User: What surface does this minibinder cover on its target, the tripartite motif-containing protein 3-like from Actinia tenebrosa?
Target: MAALKSLKDITDTFEEQLTCSLCLDVFTQPKTLSCLHSYCTRCIAQWYHTSGNQGGNRMDCPTCKTTIVVPDGDPSKLPSSFYLDSLLDLLHGMKSQANQPVLPHCVSCEQPRVLVAFCQQCNGLICEDCFNAHKT
Starting binder: NIAKKLLKIIQDEDEENVSIIFYNLYQRAGNPGILKLMLEMKEIAEEEGISSKRFRFFIEMVKEIKKRQ

In silico complex, binder last:
């Protein structure tokens, strides 16, 4: 069975949730506005400079038009999204594995396996054979 | 809403892909954002009454990660 053939489908689905609506690419250094809409730093900076008629401390959200405070008139000072950065790291890790079509290793037998349980003794994820052996 | 989509993928996928997903979550679980995601997935699964073997394994992972906080 080509077990990893659908991993690309999984990562594509995940990427859709991590896509900036201004550039239509996966987020790069996302900023999250007070209205909870998020954009790449570069994209929101361009929006501020292009559609903002004020060199001041405010702009409208590209999606919902909520007025957003821009600290010191500098869009790069908008809040970063730690949560989105974490999800991007997860996505990139999964895409790396899609390029190497192997199962993760059981921490006990060190072989590529379907993982089914956590083992306290091994402090990690183990396959069914190792899980059953450890129970005995 | 990412938590709900990932949970649905976990329920509908084969064991090999689920292992890859769980491994990637587990390996990154020291990251508070990943833990937040996993906790949201757990809450959604509980609200929907999901009690599969796969979900029980997921819950054990979450439980162990929380102990390491």
């Amino acid at each position: 069975m080509a077990a990893l053939k659908s991993l690309k489908d999984i990562t594509d689905t995940f990427e859709e949730q991590l896509t900036c609506s201004l550039c239509l690419d996966v987020f790069t250094q996302p900023k999250t506005l007070s209205c909870l809409h998020s954009y790449c730093t570069r994209c929101i900076a361009q929006w501020y400079h292009t559609s903002g008629n004020q060199g001041g401390n405010r702009m409208d959200c590209p999606t919902c038009k909520t007025t957003i405070v821009v600290p010191d008139g500098d869009p790069s000072k908008l809040p970063s999204s730690f949560y989105l950065d974490s999800l991007l790291d997860l996505l990139h890790g999964m895409k790396s594995q899609a390029n190497q079509p192997v199962l993760p290793h059981c921490v006990s037998c060190e072989q590529p396996r379907v993982l089914v349980a956590f083992c306290q003794q091994c402090n990690g994820l183990i396959c069914e054979d190792c899980f059953n052996a450890h129970k005995t | 809403n990412i938590a709900k989509k990932l949970l649905k993928i976990i329920q509908d996928e084969d064991e090999e892909n689920v292992s890859i997903i769980f491994y990637n979550l587990y390996q990154r679980a020291g990251n508070p954002g990943i833990l937040k995601l996993m906790l949201e997935m757990k809450e959604i699964a509980e609200e929907e009454g999901i009690s599969s073997k796969r979900f029980r394994f997921f819950i054990e992972m979450v439980k162990e990660i929380k102990k390491r906080q």

Expert: It covers a largely nonpolar helical face, including target Ile10, Phe14, Leu87 and Leu90, and a neighbouring patch of strands and loops from Val114 to Leu125. All structures and binding changes here are computed predictions, with nothing measured in a lab. Each step is compared with the parent sequence, the best design so far, and every swap is in the binder.

User: What does Glu16 to Lys do in the binder's second helix?

Expert: Glu16 rests against target Ala3 and Leu103. Predicted affinity holds steady, so the parent sequence stays. Lys keeps only the Leu103 contact, and the sign of the charge seems unimportant here.

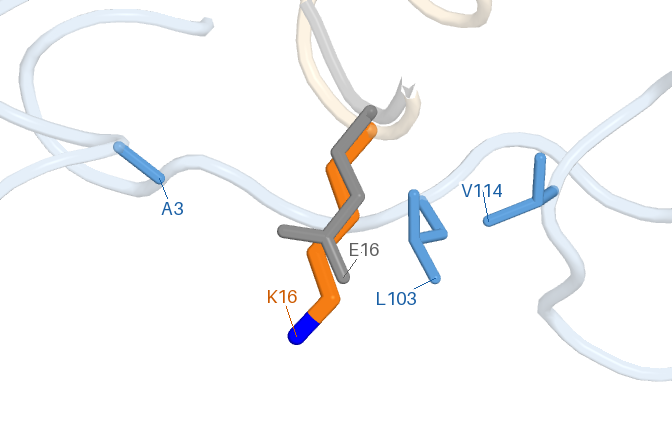
Glu16 to Lys near target Ala3, Leu103 and Val114, with the old side chain gray, the new one orange and target residues blue. The close-ups each come from a single predicted structure, whose polar contacts are dashed; the text counts only contacts that most of the models share.

User: And Asp14 to Pro, in the loop before that helix?

Expert: Asp14 only grazes target Ala3. Predicted affinity increases, and this becomes the parent sequence. Pro makes no lasting target contact, but binder Glu16 now reaches target Leu4 and Val114, while binder Asn24 loses its hydrogen bond to target Gln97. Proline restricts the backbone, so it may help by stiffening the loop.

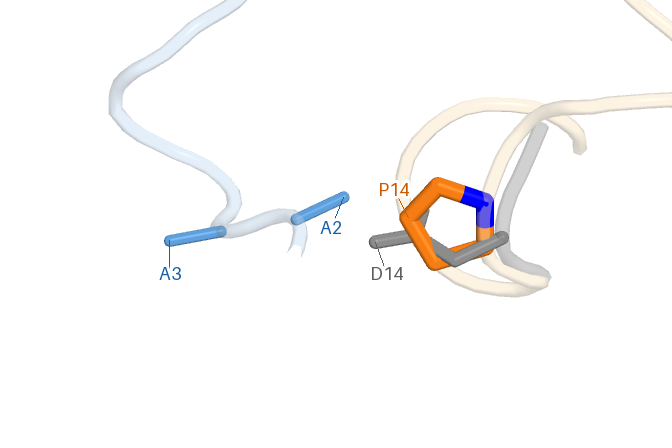
Asp14 to Pro beside target Ala2 and Ala3.

User: What about Asn24 to Gly?

Expert: Asn24, in the second helix, lies against target Met94. Predicted binding is about the same, and the swap is left behind. Gly hardly reaches target Leu90, suggesting that the Asn side chain contributes little.

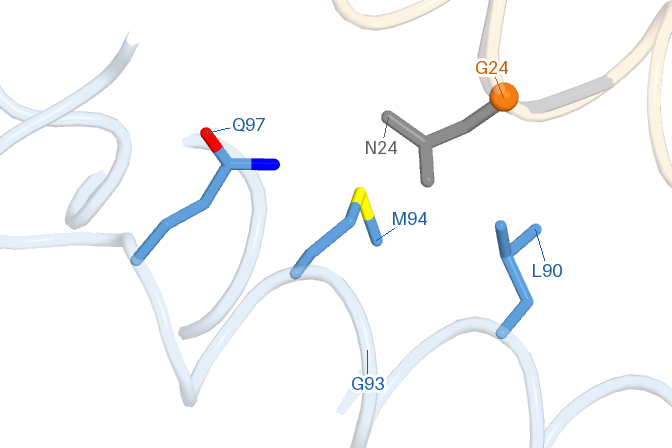
Asn24 to Gly near target Leu90, Gly93, Met94 and Gln97.

User: Leu37 to Met, in the third helix?

Expert: Leu37 contacts target Leu87. Predicted affinity is essentially unchanged, so Leu stays. Met touches both target Leu87 and Tyr83, and one flexible nonpolar side chain apparently substitutes for another.

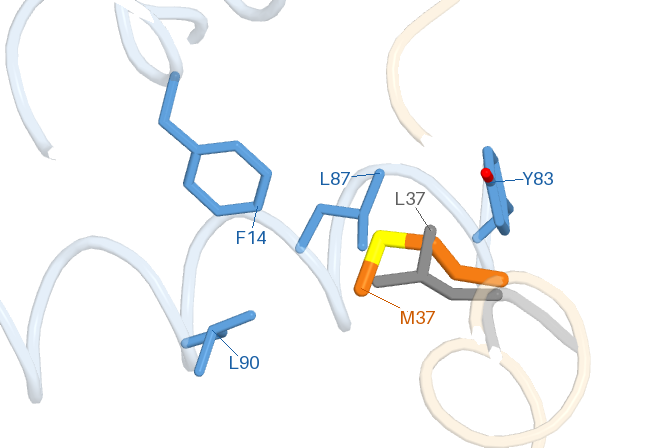
Leu37 to Met near target Tyr83, Leu87 and Leu90.

User: How do Lys5 to Arg and Tyr26 to His fare together?

Expert: Lys5, in the first helix, meets target Thr13 and Gln17; Tyr26, in the second, covers target Phe118, Gly124 and Leu125. The variant is a poorer predicted binder and is dropped. Arg retains only Thr13, and His only Leu125. The smaller, more polar ring may cover its patch less well, though either swap could be responsible.

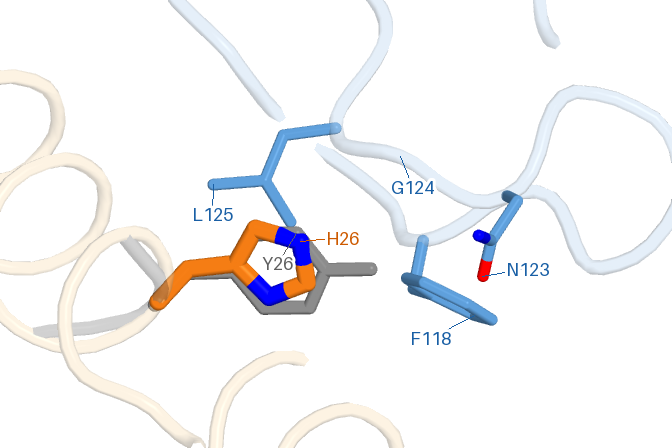
Tyr26 to His beside target Phe118, Gly124 and Leu125.

User: Asn31 to Asp with Leu37 to Arg?

Expert: Asn31, in a loop, hydrogen bonds to target Ser86, and Leu37 touches target Leu87. Predicted affinity decreases sharply, and neither swap is kept. No reliable binding pose emerges, so there are no new contacts to interpret. Placing a charge against target leucines could be costly, but that is conjecture.

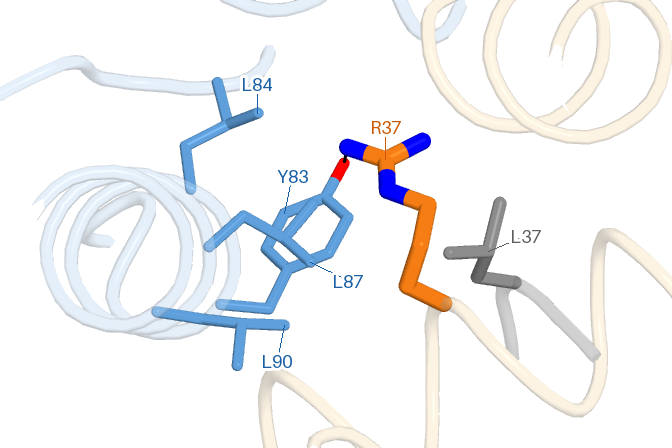
Leu37 to Arg near target Tyr83, Leu87 and Leu90.

User: What happens with Glu16 to Ile and Asn17 to Glu?

Expert: Glu16 touches target Leu4, Leu103 and Val114, and its neighbour Asn17 touches target Leu7. Predicted affinity decreases, so the parent sequence stands. Ile keeps only Leu103, while the new Glu spreads over target Leu4, Ser6, Leu7 and Ile10. Those mostly nonpolar surroundings may suit a carboxylate poorly.

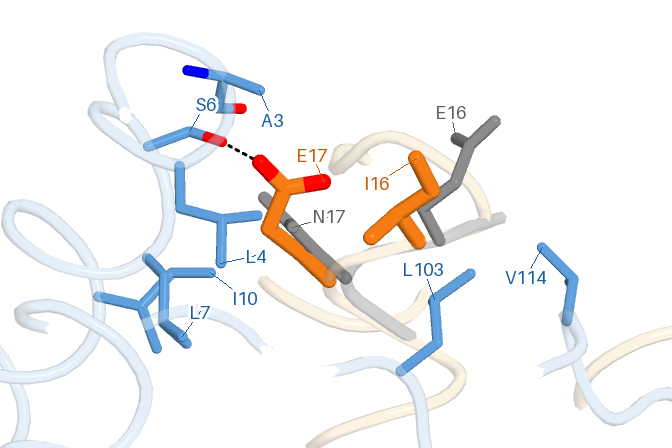
Asn17 to Glu and Glu16 to Ile near target Leu4, Leu7, Ile10 and Leu103.

User: Ser19 to Ile, further along that helix?

Expert: Ser19 sits against target Pro104 and Leu115 and hydrogen bonds to the Leu115 backbone. This is a far poorer predicted binder, so Ser stays. Ile touches both residues and target Val114, but has no hydroxyl for that bond. Binder Arg28 also loses its salt bridge to target Asp89, hinting that the extra bulk shifts the helix.

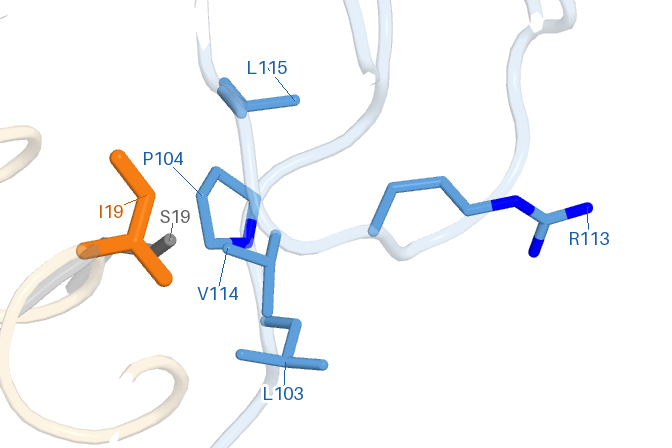
Ser19 to Ile beside target Pro104, Val114 and Leu115.

User: And Ile20 to Tyr with Asn31 to Trp?

Expert: Ile20, in the second helix, contacts target Leu7, and Asn31 bonds to target Ser86. Predicted affinity decreases steeply, and both are discarded. The complex has no dependable pose. Either large ring might crowd the interface, but their effects cannot be separated.

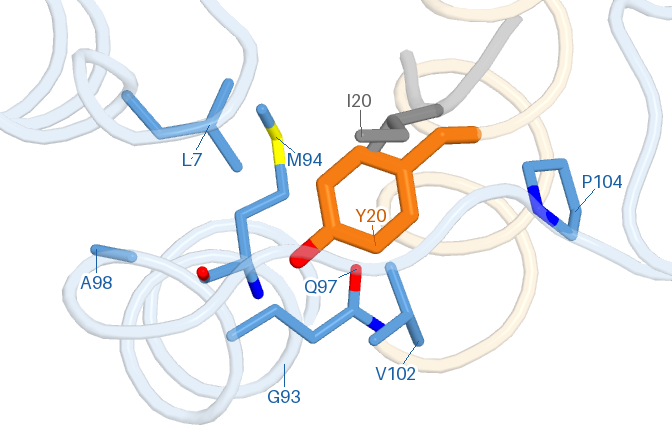
Ile20 to Tyr, laid onto the parent sequence's pose, near target Leu7, Met94 and Gln97.

User: Glu15 to Asn with Glu64 to Arg?

Expert: Glu15, in the second helix, touches target Val114; Glu64, in the fourth, touches target Phe118. The pair gives a poorer predicted binder and is set aside. Both contacts survive, and Arg adds a hydrogen bond to target Asn123. The contacts don't explain the decline, though the loss of two negative charges may matter.

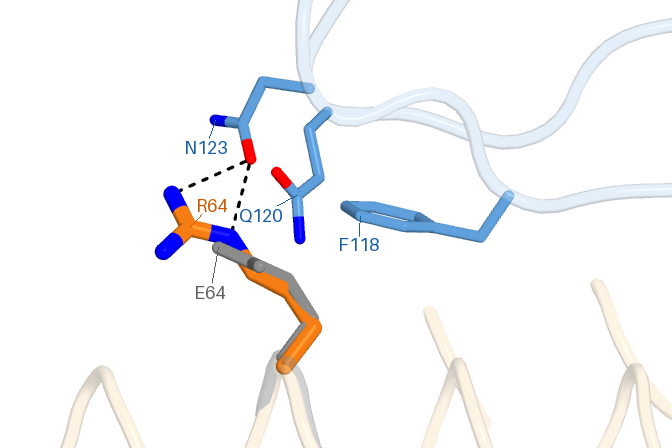
Glu64 to Arg beside target Phe118, Gln120 and Asn123.

User: What does Asn31 to Ser do alone?

Expert: Asn31 lies against target Ser86 and hydrogen bonds to it. Predicted affinity barely moves, and Asn remains. Ser preserves the bond, so a small, neutral polar group appears sufficient.

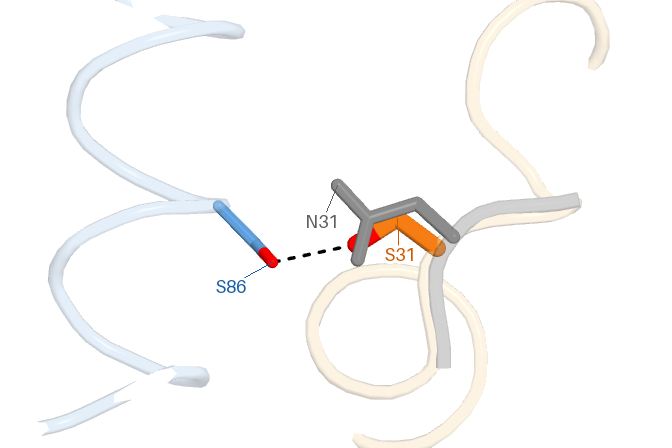
Asn31 to Ser beside target Ser86.

User: Phe22 to Leu with Leu37 to Glu?

Expert: Phe22, in the second helix, just brushes target Leu125, while Leu37 meets target Leu87. Predicted affinity decreases, leaving the parent sequence in place. Leu22 remains marginal, and Glu37 gives up Leu87 for a hydrogen bond to target Tyr83. Position 37 may prefer nonpolar side chains, since Met is tolerated, but both charged versions come with a second swap.

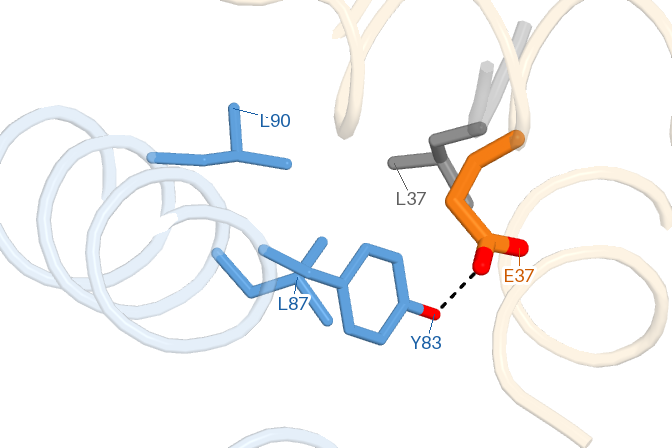
Leu37 to Glu near target Tyr83, Leu87 and Leu90.

User: How about Asn1 to Ile and Leu25 to Ile?

Expert: The terminal Asn1 scarcely touches target Gln17, and Leu25, in the second helix, skims target Leu90. Predicted binding stays level, so neither carries forward. Ile1 is still peripheral, and Ile25 settles against Leu90, a conservative change that seems to add little.

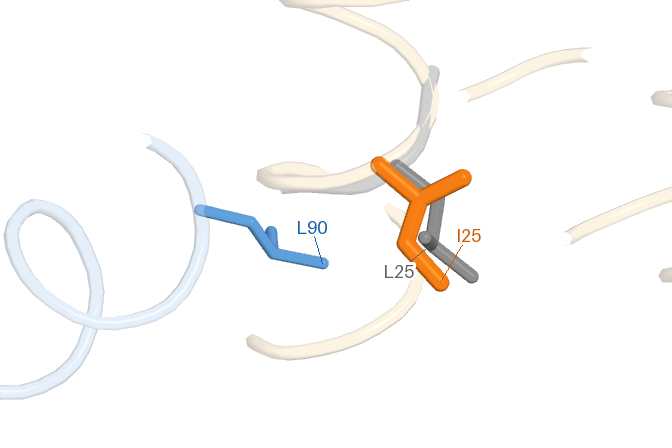
Leu25 to Ile beside target Leu90.

User: Glu13 to Asp with Arg68 to Gln?

Expert: Glu13, in the first loop, leans on target Ile10, and Arg68, ending the fourth helix, hydrogen bonds to target Asn123. The result is a much poorer predicted binder and is dropped. Asp leaves Ile10 and bonds to target Ser6, Gln hardly reaches Asn123, and binder Leu37 loses target Leu87. Both replacements are shorter, so reach may matter at either site.

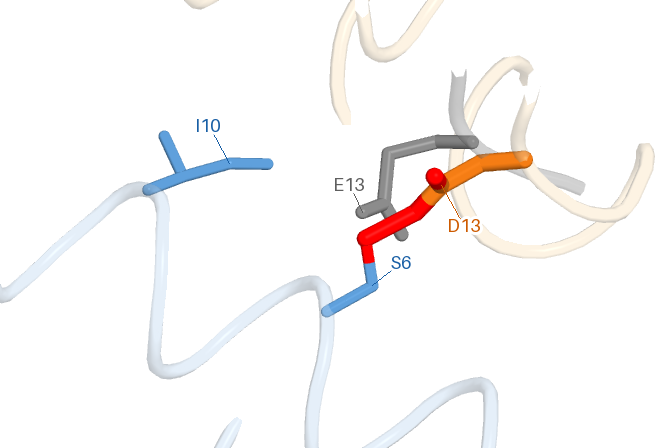
Glu13 to Asp near target Ser6 and Ile10.

User: Ile9 to Asn with Glu16 to Phe?

Expert: Ile9, in the first helix, contacts target Ile10 and Thr13, while Glu16 spans target Leu4, Leu103 and Val114. Predicted affinity decreases, and the parent sequence is retained. Asn keeps only Ile10, and Phe only Leu103. An amide is plausibly a worse partner for Ile10, though the ring could share the blame.

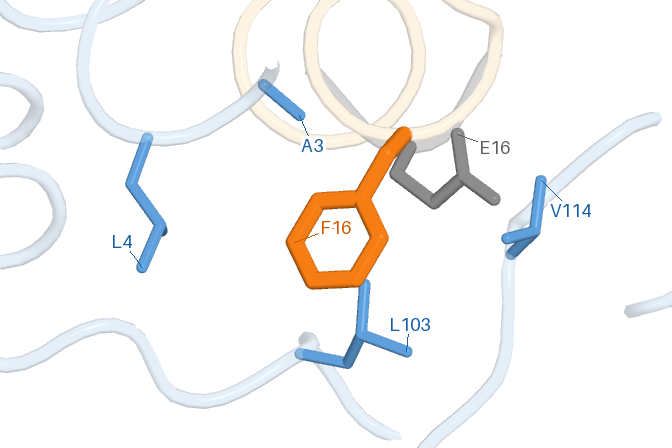
Glu16 to Phe near target Leu4, Leu103 and Val114.

User: What of Glu13 to Pro and Leu25 to Tyr?

Expert: Glu13 rests on target Ile10, and Leu25 lightly touches target Leu90. This is a poorer predicted binder, so neither is adopted. Tyr makes fuller contact with Leu90, but Pro nearly loses Ile10. As with Asp13, losing that contact may hurt, although neither swap is tested alone.

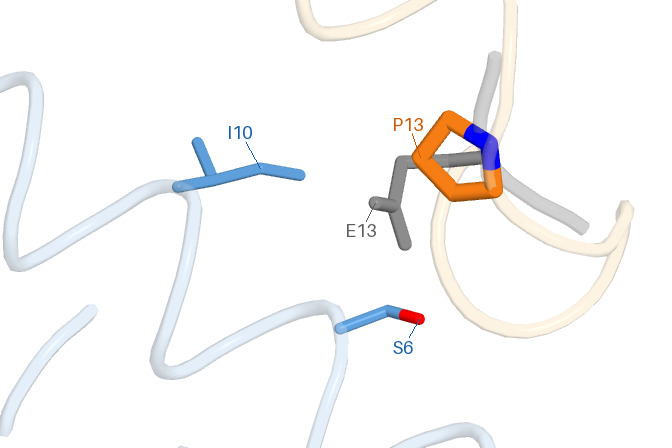
Glu13 to Pro near target Ser6 and Ile10.

User: Lys5 to Phe with Asn24 to Leu?

Expert: Lys5 touches target Thr13 and Gln17, and Asn24 touches target Met94. Predicted affinity increases, making this the parent sequence. Phe lies across target Ile10, Thr13 and Phe14, while Leu covers target Gly93, Met94 and Gln97. Binder Ile21 also gains Met94. Burying more nonpolar surface is the likely benefit, with the credit belonging to the pair. Binder Glu16 loses target Leu4 and Val114 here too, so those contacts look dispensable.

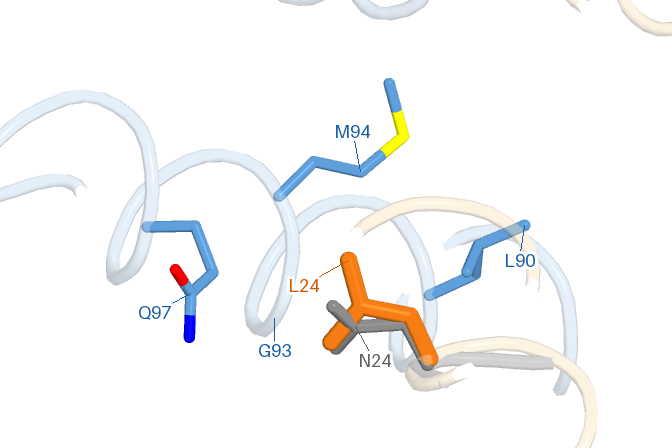
Asn24 to Leu near target Gly93, Met94 and Gln97.

User: And Phe5 to Tyr with Glu16 to Met?

Expert: Phe5 covers target Ile10, Thr13 and Phe14, and Glu16 now touches only target Leu103. Predicted affinity is about the same, so the parent sequence stays. All those contacts persist, and Tyr adds a hydrogen bond to the Ile10 backbone without evident benefit. Either ring seems to serve.

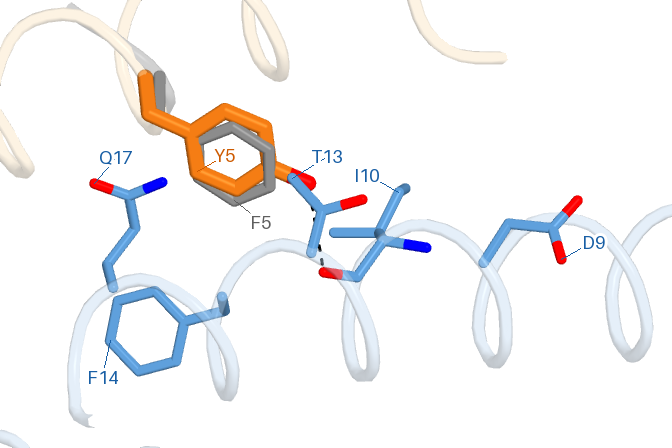
Phe5 to Tyr near target Ile10, Thr13 and Phe14.

User: Which design is best overall?

Expert: The one carrying Asp14 to Pro, Lys5 to Phe and Asn24 to Leu. It is a far better predicted binder than the start, with a confidently modelled interface.
Final binder: NIAKFLLKIIQDEPEENVSIIFYLLYQRAGNPGILKLMLEMKEIAEEEGISSKRFRFFIEMVKEIKKRQ

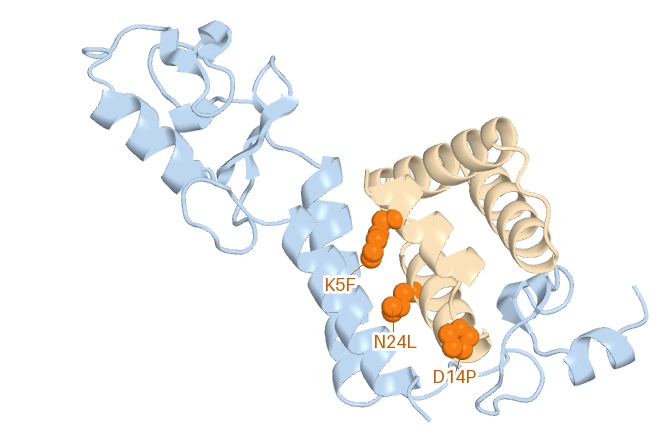
The final complex, with the target pale blue, the binder pale orange and side chains that differ from the start as orange spheres.

User: So what does this target want from a binder?

Expert: The predictions favor nonpolar cover on its helical face: an aromatic ring at binder position 5 over target Ile10 and Phe14, together with Leu at binder position 24 against target Met94. Binder Ile9, Ile20 and Ile34 add to that cover, and Pro14 is favored in the loop, probably for its rigidity.

On the strand patch, they favor a small hydrogen-bonding residue at binder position 19, facing the target Leu115 backbone. Binder Tyr26 over target Phe118 and Leu125 also looks worth keeping, as do the long side chains of binder Glu13 and Arg68, though that evidence comes from paired swaps. Binder position 16 accepts Glu, Lys or Met, and 31 accepts Asn or Ser.

The clearest thing to avoid is a bulky nonpolar residue like Ile at binder position 19. More tentatively, the predictions disfavor charge at binder positions 17 and 37, and large rings at 20 and 31 together.